Minibinder design against an Enterobacterales acyl-CoA synthetase/acetyltransferase

The target is an acyl-CoA synthetase/acetyltransferase from Enterobacterales.

Target sequence: MSQRGLEALLRPKSIAVIGASDKVGRAGTTMMKNLLSGGFNGPVFPVNPTRNSVSGVFTYPSIDKLPQVPDLAIICTHHRRNLELLEQLGQSGCKAVIVLSAQSEQFQAIKTLCQQYHIRLLGPNSLGLLAPWQGLNASFSPLPVKKRQIGIYLTISSSS

Starting binder: NRDHLQEAMLVVFIFFAEDPNASPDSVEADAVAYAKRQGLDVSDDVIKQMVAVAAKFVHEPPTLENSRKENAAANEFIARVAQ

All structures and binding effects here come from computation rather than measurement.

The first candidate combines p.Val11Met in helix 1 with p.Pro62Ala in a loop, and ranks lower than its parent, the starting binder. Met11 rests against target Leu6 and Leu10, which valine only grazes. Ala62 reaches target Thr155 and Ser157 but gives up proline's packing and backbone hydrogen bond with Ile156. A more flexible loop may cost more than the methionine adds.

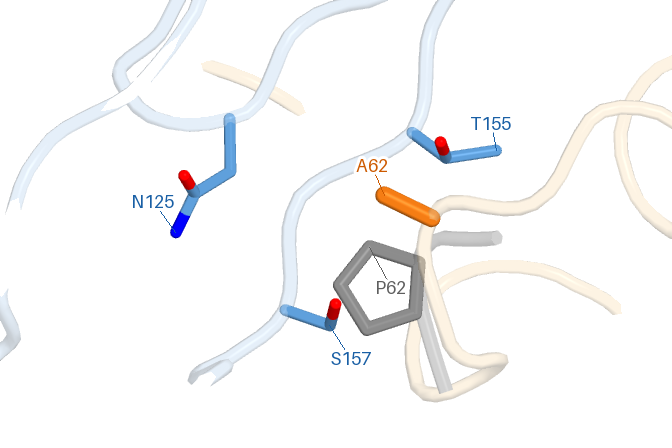
Position 62 in p.Pro62Ala near target Thr155 and Ser157, with the old binder overlaid on the new pose, the old side chain gray, the new one orange and target residues blue. Dashes in these pictures mark polar contacts in a single prediction; only those that persist from model to model count as bonds in the text.

With p.Glu7Tyr in helix 1 and p.Ser67Phe in helix 4, the design ranks far worse. In the parent, binder Glu7 forms a salt bridge with target Arg11 and lies against Trp133, while Ser67 touches target Tyr153 and hydrogen-bonds to the Leu154 backbone. Neither aromatic side chain can reproduce those polar bonds, but the candidate's placement is too uncertain to interpret.

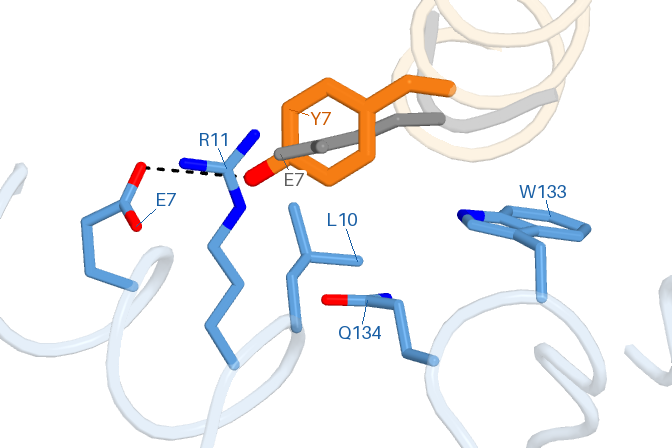
The p.Glu7Tyr replacement beside target Leu10, Arg11 and Trp133.

Pairing p.Gln6Glu in helix 1 with p.Leu40Val in a loop is predicted to boost binding. Glu6 keeps glutamine's contacts with target Trp133 and Ile150, adds Pro132, and swaps a hydrogen bond to the Arg148 backbone for a salt bridge with its side chain. Binder Asp3 also pairs with that arginine, while Val40 merely brushes target Arg11. Charge complementarity is a plausible contributor, and this candidate becomes the parent.

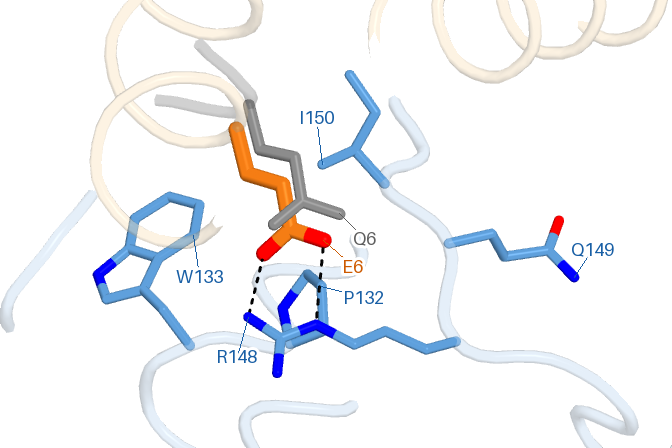
The p.Gln6Glu replacement among target Pro132, Trp133, Arg148 and Ile150.

The next candidate carries p.Phe13Met and p.Phe15Leu in helix 1 and p.Ala33Lys in helix 2, and ranks higher. Flexible Met13 takes over the ring's contact with target Ile152, whereas Leu15 largely withdraws from target Leu6. Lys33 reaches target Gln3, which alanine does not, and neighboring Tyr34 gains a hydrogen bond involving the backbone with that glutamine. The credit cannot be divided, and all three replacements pass into the new parent.

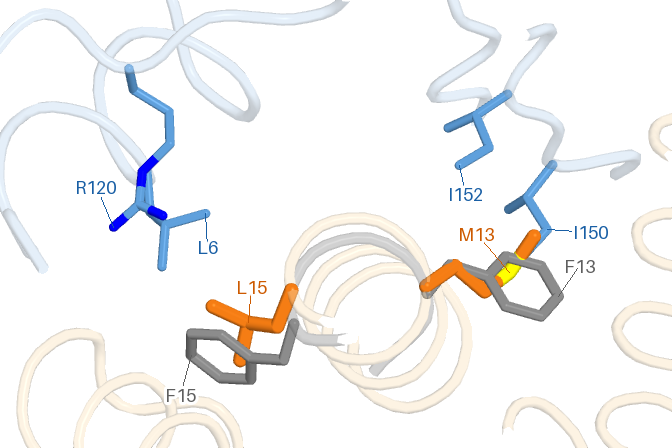
The p.Phe13Met and p.Phe15Leu replacements with target Leu6, Arg120, Ile150 and Ile152.

Introducing p.Glu7Trp and p.Ser67Trp is predicted to diminish binding greatly, so the parent stays. Trp7 lies against target Leu10, Arg11 and Trp133 but cannot form the salt bridge. Trp67 still bonds to the target Leu154 backbone and spreads over Ile152 to Leu154. Meanwhile, helix 2 loses hydrogen bonds to target Gln3 and Arg11. Extra nonpolar surface seems a poor exchange for these polar contacts.

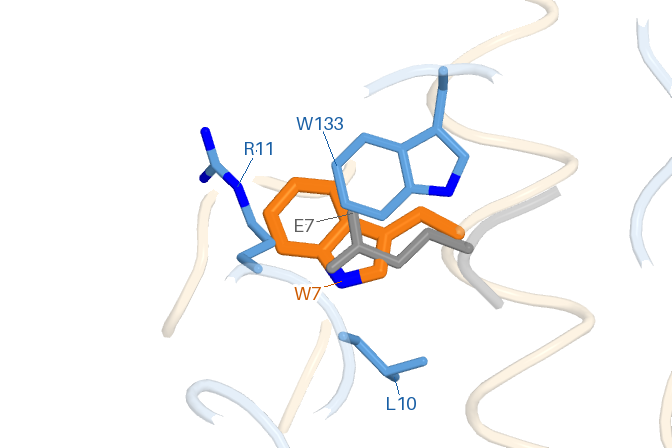
The p.Glu7Trp replacement next to target Leu10, Arg11 and Trp133.

A candidate with p.Glu7Ile and, in helix 4, p.Leu64Gly ranks worse. Ile7 retains target Trp133 but loses Arg11 entirely. Gly64 has no side chain to replace leucine against target Tyr153, and glycine also tends to destabilize helices. Either loss could account for the result.

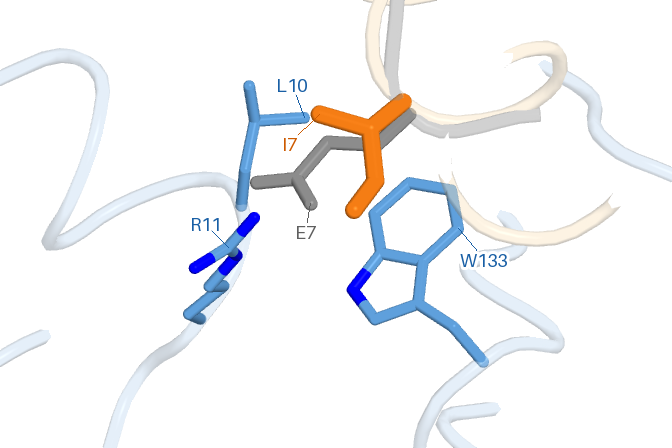
The p.Glu7Ile replacement with target Leu10, Arg11 and Trp133.

Together, p.Glu7Arg and p.Ser67Leu rank far lower. The first puts a positive charge where the parent pairs with target Arg11, and the second removes the hydroxyl beside the target Leu154 backbone. Repulsion is a reasonable suspicion, although the model finds no reliable binding arrangement in which to check it.

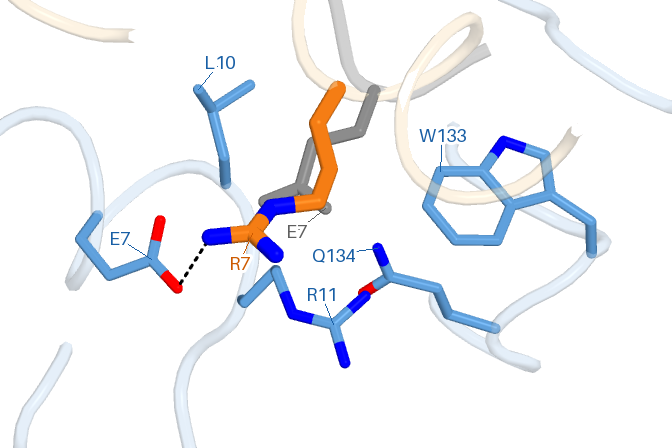
The p.Glu7Arg replacement in the vicinity of target Leu10, Arg11 and Trp133.

Combining p.Pro62Leu with p.Asn71Tyr in helix 4 is predicted to diminish binding. Leu62 contacts target Leu154 to Ile156 and keeps the backbone bond to Ile156, but not the one to Thr155. Tyr71 lies on target Gly151 and Tyr153 without asparagine's hydrogen bond to the Ile152 backbone. This stretch of the target appears to reward hydrogen bonding more than bulk.

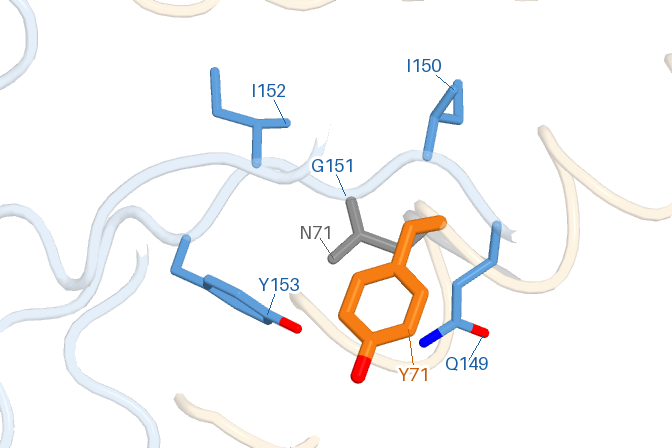
The p.Asn71Tyr replacement along target Gln149 to Tyr153.

The helix 4 pair p.Ser67Tyr and p.Asn75Ser ranks lower. Tyr67 touches target Leu154 but no longer bonds to its backbone. Ser75, shorter than asparagine, loses the hydrogen bonds to target Gln149 and the Ile150 backbone. Binder Pro62 also loses its backbone bonds and Ile78 leaves target Ile150, suggesting that this whole edge loosens.

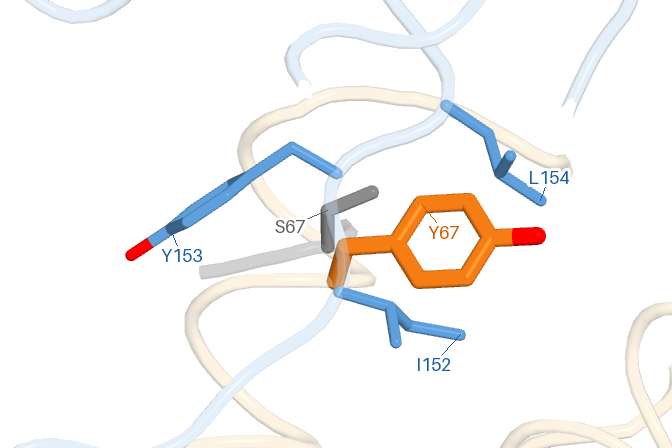
The p.Ser67Tyr replacement beside target Ile152, Tyr153 and Leu154.

With p.Arg37Phe in helix 2 and p.Ser67Thr, the ranking is essentially unchanged, and neither is adopted. Phe37 meets target Gln3 as arginine does. Thr67 rests on target Leu154 without the backbone bond, while binder Thr63 gains contact with Ile156. The serine's bond therefore seems dispensable here, perhaps because threonine is still small and other contacts compensate.

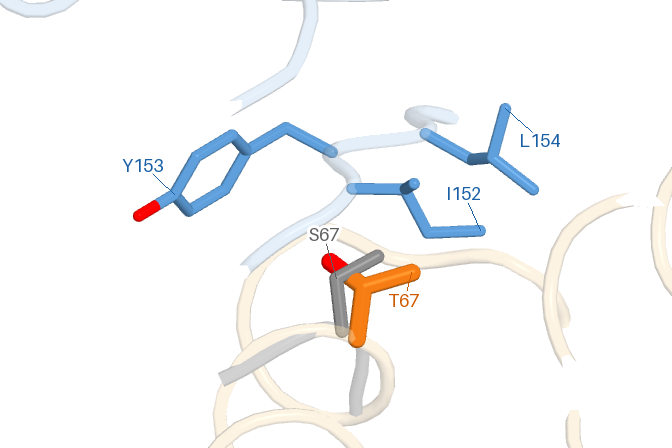
The p.Ser67Thr replacement with target Ile152, Tyr153 and Leu154.

The candidate bearing p.Glu18Arg in helix 1, p.Val40Ala and p.Leu64Lys ranks worse. Arg18 turns a salt bridge with target Arg120 into a meeting of like charges. Ala40 loses valine's faint contact with target Arg11, and Lys64 lies on target Leu127 instead of Tyr153. The charge reversal is the most obvious liability, though it is not tested alone.

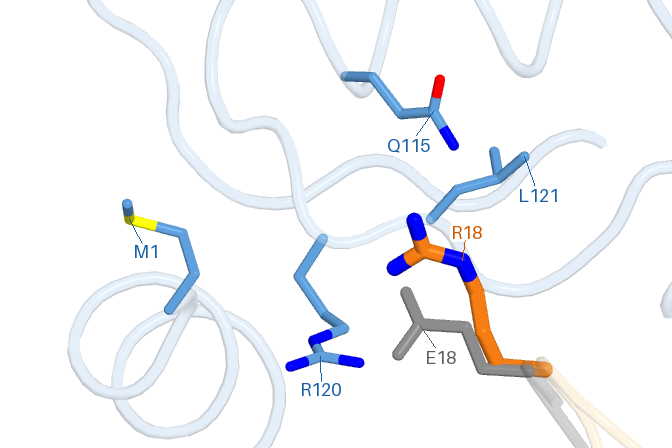
The p.Glu18Arg replacement near target Met1 and Arg120.

Applying p.Gln6Glu in reverse, as p.Glu6Gln, alongside p.Glu70Arg in helix 4 leaves predicted binding about level, and the parent is retained. Gln6 returns to bonding with the target Arg148 backbone, still touching Trp133 and Ile150. Arg70 packs against target Ile152 and bonds to its backbone, where glutamate has no lasting contact. This gain may offset the lost salt bridge, or both changes may matter little.

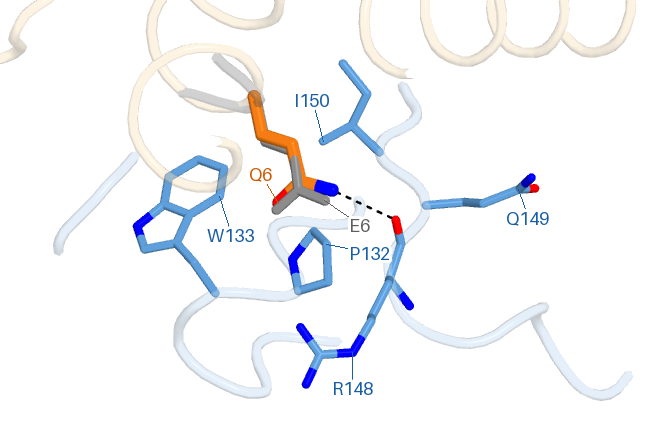
The p.Glu6Gln replacement among target Trp133, Arg148 and Ile150.

In helix 1, p.Asp3Asn with p.Met13Tyr ranks lower. Asn3 stays against target Trp133 but offers Arg148 a neutral hydrogen bond in place of a salt bridge. Tyr13 contacts target Ile152 just as methionine does. Weaker charge attraction could be responsible, as could a bulky, more polar ring on a nonpolar patch.

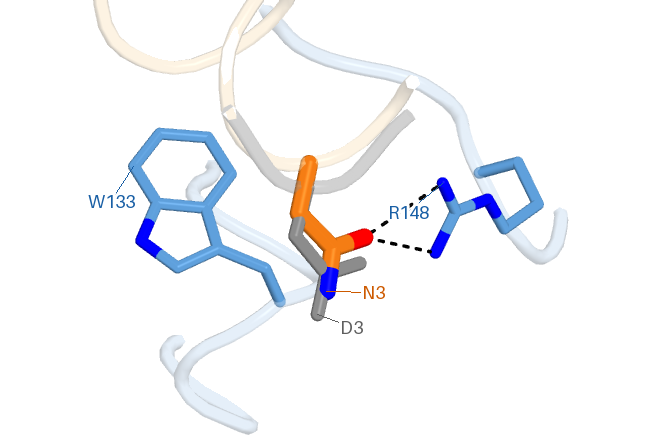
The p.Asp3Asn replacement with target Trp133 and Arg148.

Another helix 1 pair, p.Arg2Tyr and p.Glu7Asn, is predicted to diminish binding sharply. Tyr2 keeps contact with target Arg148 while removing a nearby like charge, which should in principle help. Asn7 holds only target Trp133, losing the Arg11 salt bridge, and binder Gln38 loses its bond to Arg11 too. Every replacement of binder Glu7 so far accompanies a drop, which points to its charge, though each comes with a second change.

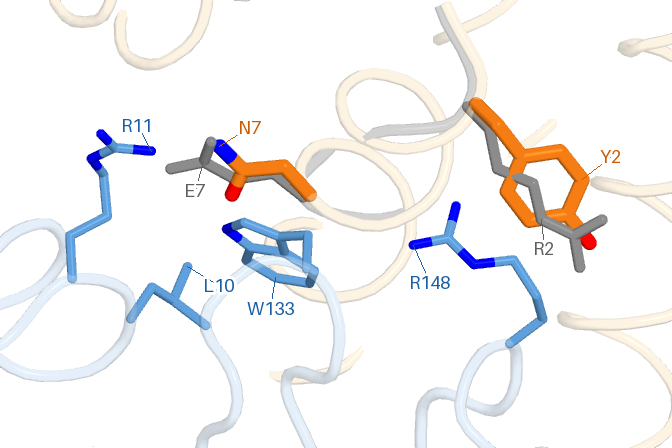
The p.Glu7Asn and p.Arg2Tyr replacements with target Arg11, Trp133 and Arg148.

The candidate with p.Arg68Lys and p.Asn71His, both in helix 4, ranks worse. Lys68 drops arginine's marginal contact with target Tyr153. His71 preserves the bond to the target Ile152 backbone and touches Gly151 through Tyr153, while binder Leu10 loses target Ile150. These contacts do not clearly explain the decline.

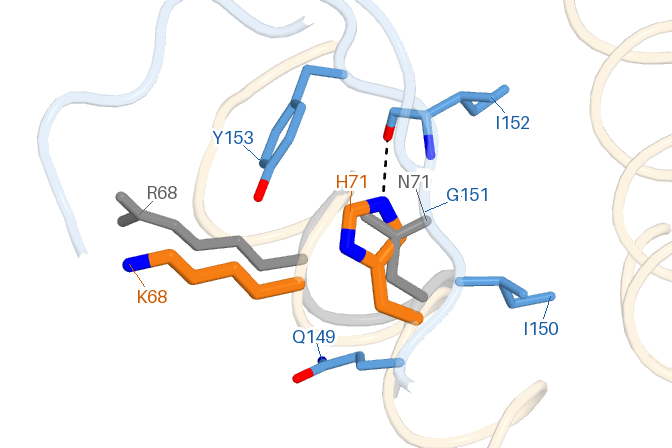
The p.Asn71His and p.Arg68Lys replacements alongside target Gln149 to Tyr153.

Adding p.Asp30Gln in helix 2 and p.Ala55Lys in helix 3 gives a candidate that ranks better. Aspartate only skims target Met1 and Gln3, whereas the longer, neutral Gln30 makes a hydrogen bond with Gln3 that involves the backbone. Position 55 has no persistent target contact before or after. The new bond may help, but an indirect effect of the lysine cannot be excluded, and both replacements are kept.

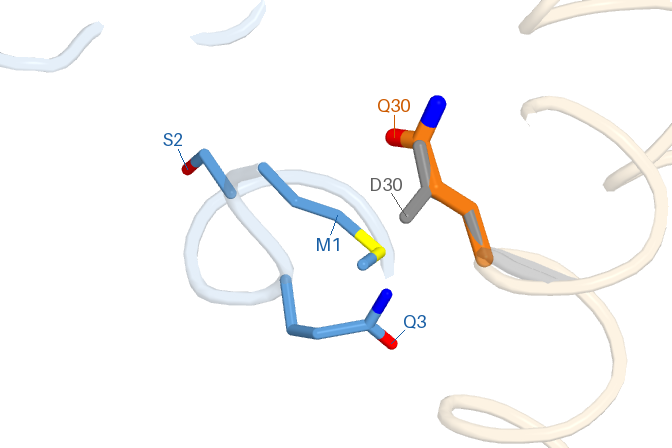
The p.Asp30Gln replacement near target Met1, Ser2 and Gln3.

This candidate is the best overall, ranking far higher than the starting binder, with a confidently predicted interface. It carries p.Gln6Glu, p.Phe13Met, p.Phe15Leu, p.Asp30Gln, p.Ala33Lys, p.Leu40Val and p.Ala55Lys.

Final binder: NRDHLEEAMLVVMILFAEDPNASPDSVEAQAVKYAKRQGVDVSDDVIKQMVAVAKKFVHEPPTLENSRKENAAANEFIARVAQ

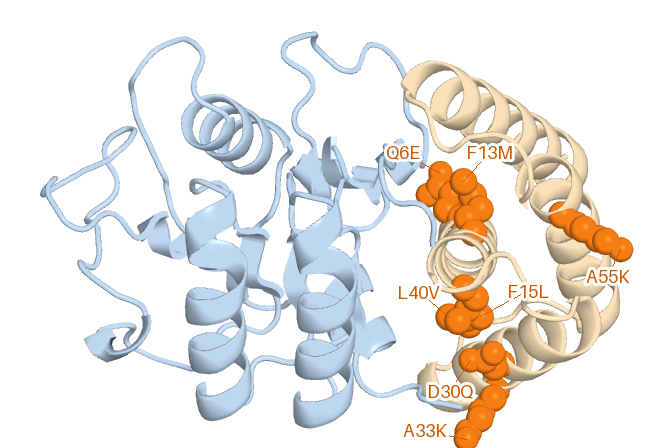
The whole final complex, with the target pale blue, the binder pale orange and side chains that differ from the start as orange spheres.

Against this target, the predictions favor acidic side chains on helix 1 facing the target's arginines: Glu7 with Arg11 above all, Glu18 with Arg120, and Asp3 and Glu6 with Arg148, although glutamine at position 6 is tolerated alongside Arg70. Between them, nonpolar Met9, Leu10, Met13 and Ile14 cover target Leu9, Leu10, Trp133, Ile150 and Ile152. On helix 2, the favored Gln30, Lys33 and Tyr34 gather around target Gln3, and Gln38 bonds to target Glu7 and Arg11.

Along target Gln149 to Ile156, the predictions favor Pro62, nonpolar Leu64, a small serine or threonine at 67, and asparagines at 71 and 75 that bond to the target backbone. They disfavor designs that remove or reverse the charge at 3, 7 or 18, replace Pro62 or Leu64, shorten Asn75, or put bulky side chains at 67 or 71. Because replacements always come in groups, each single-position preference remains an inference.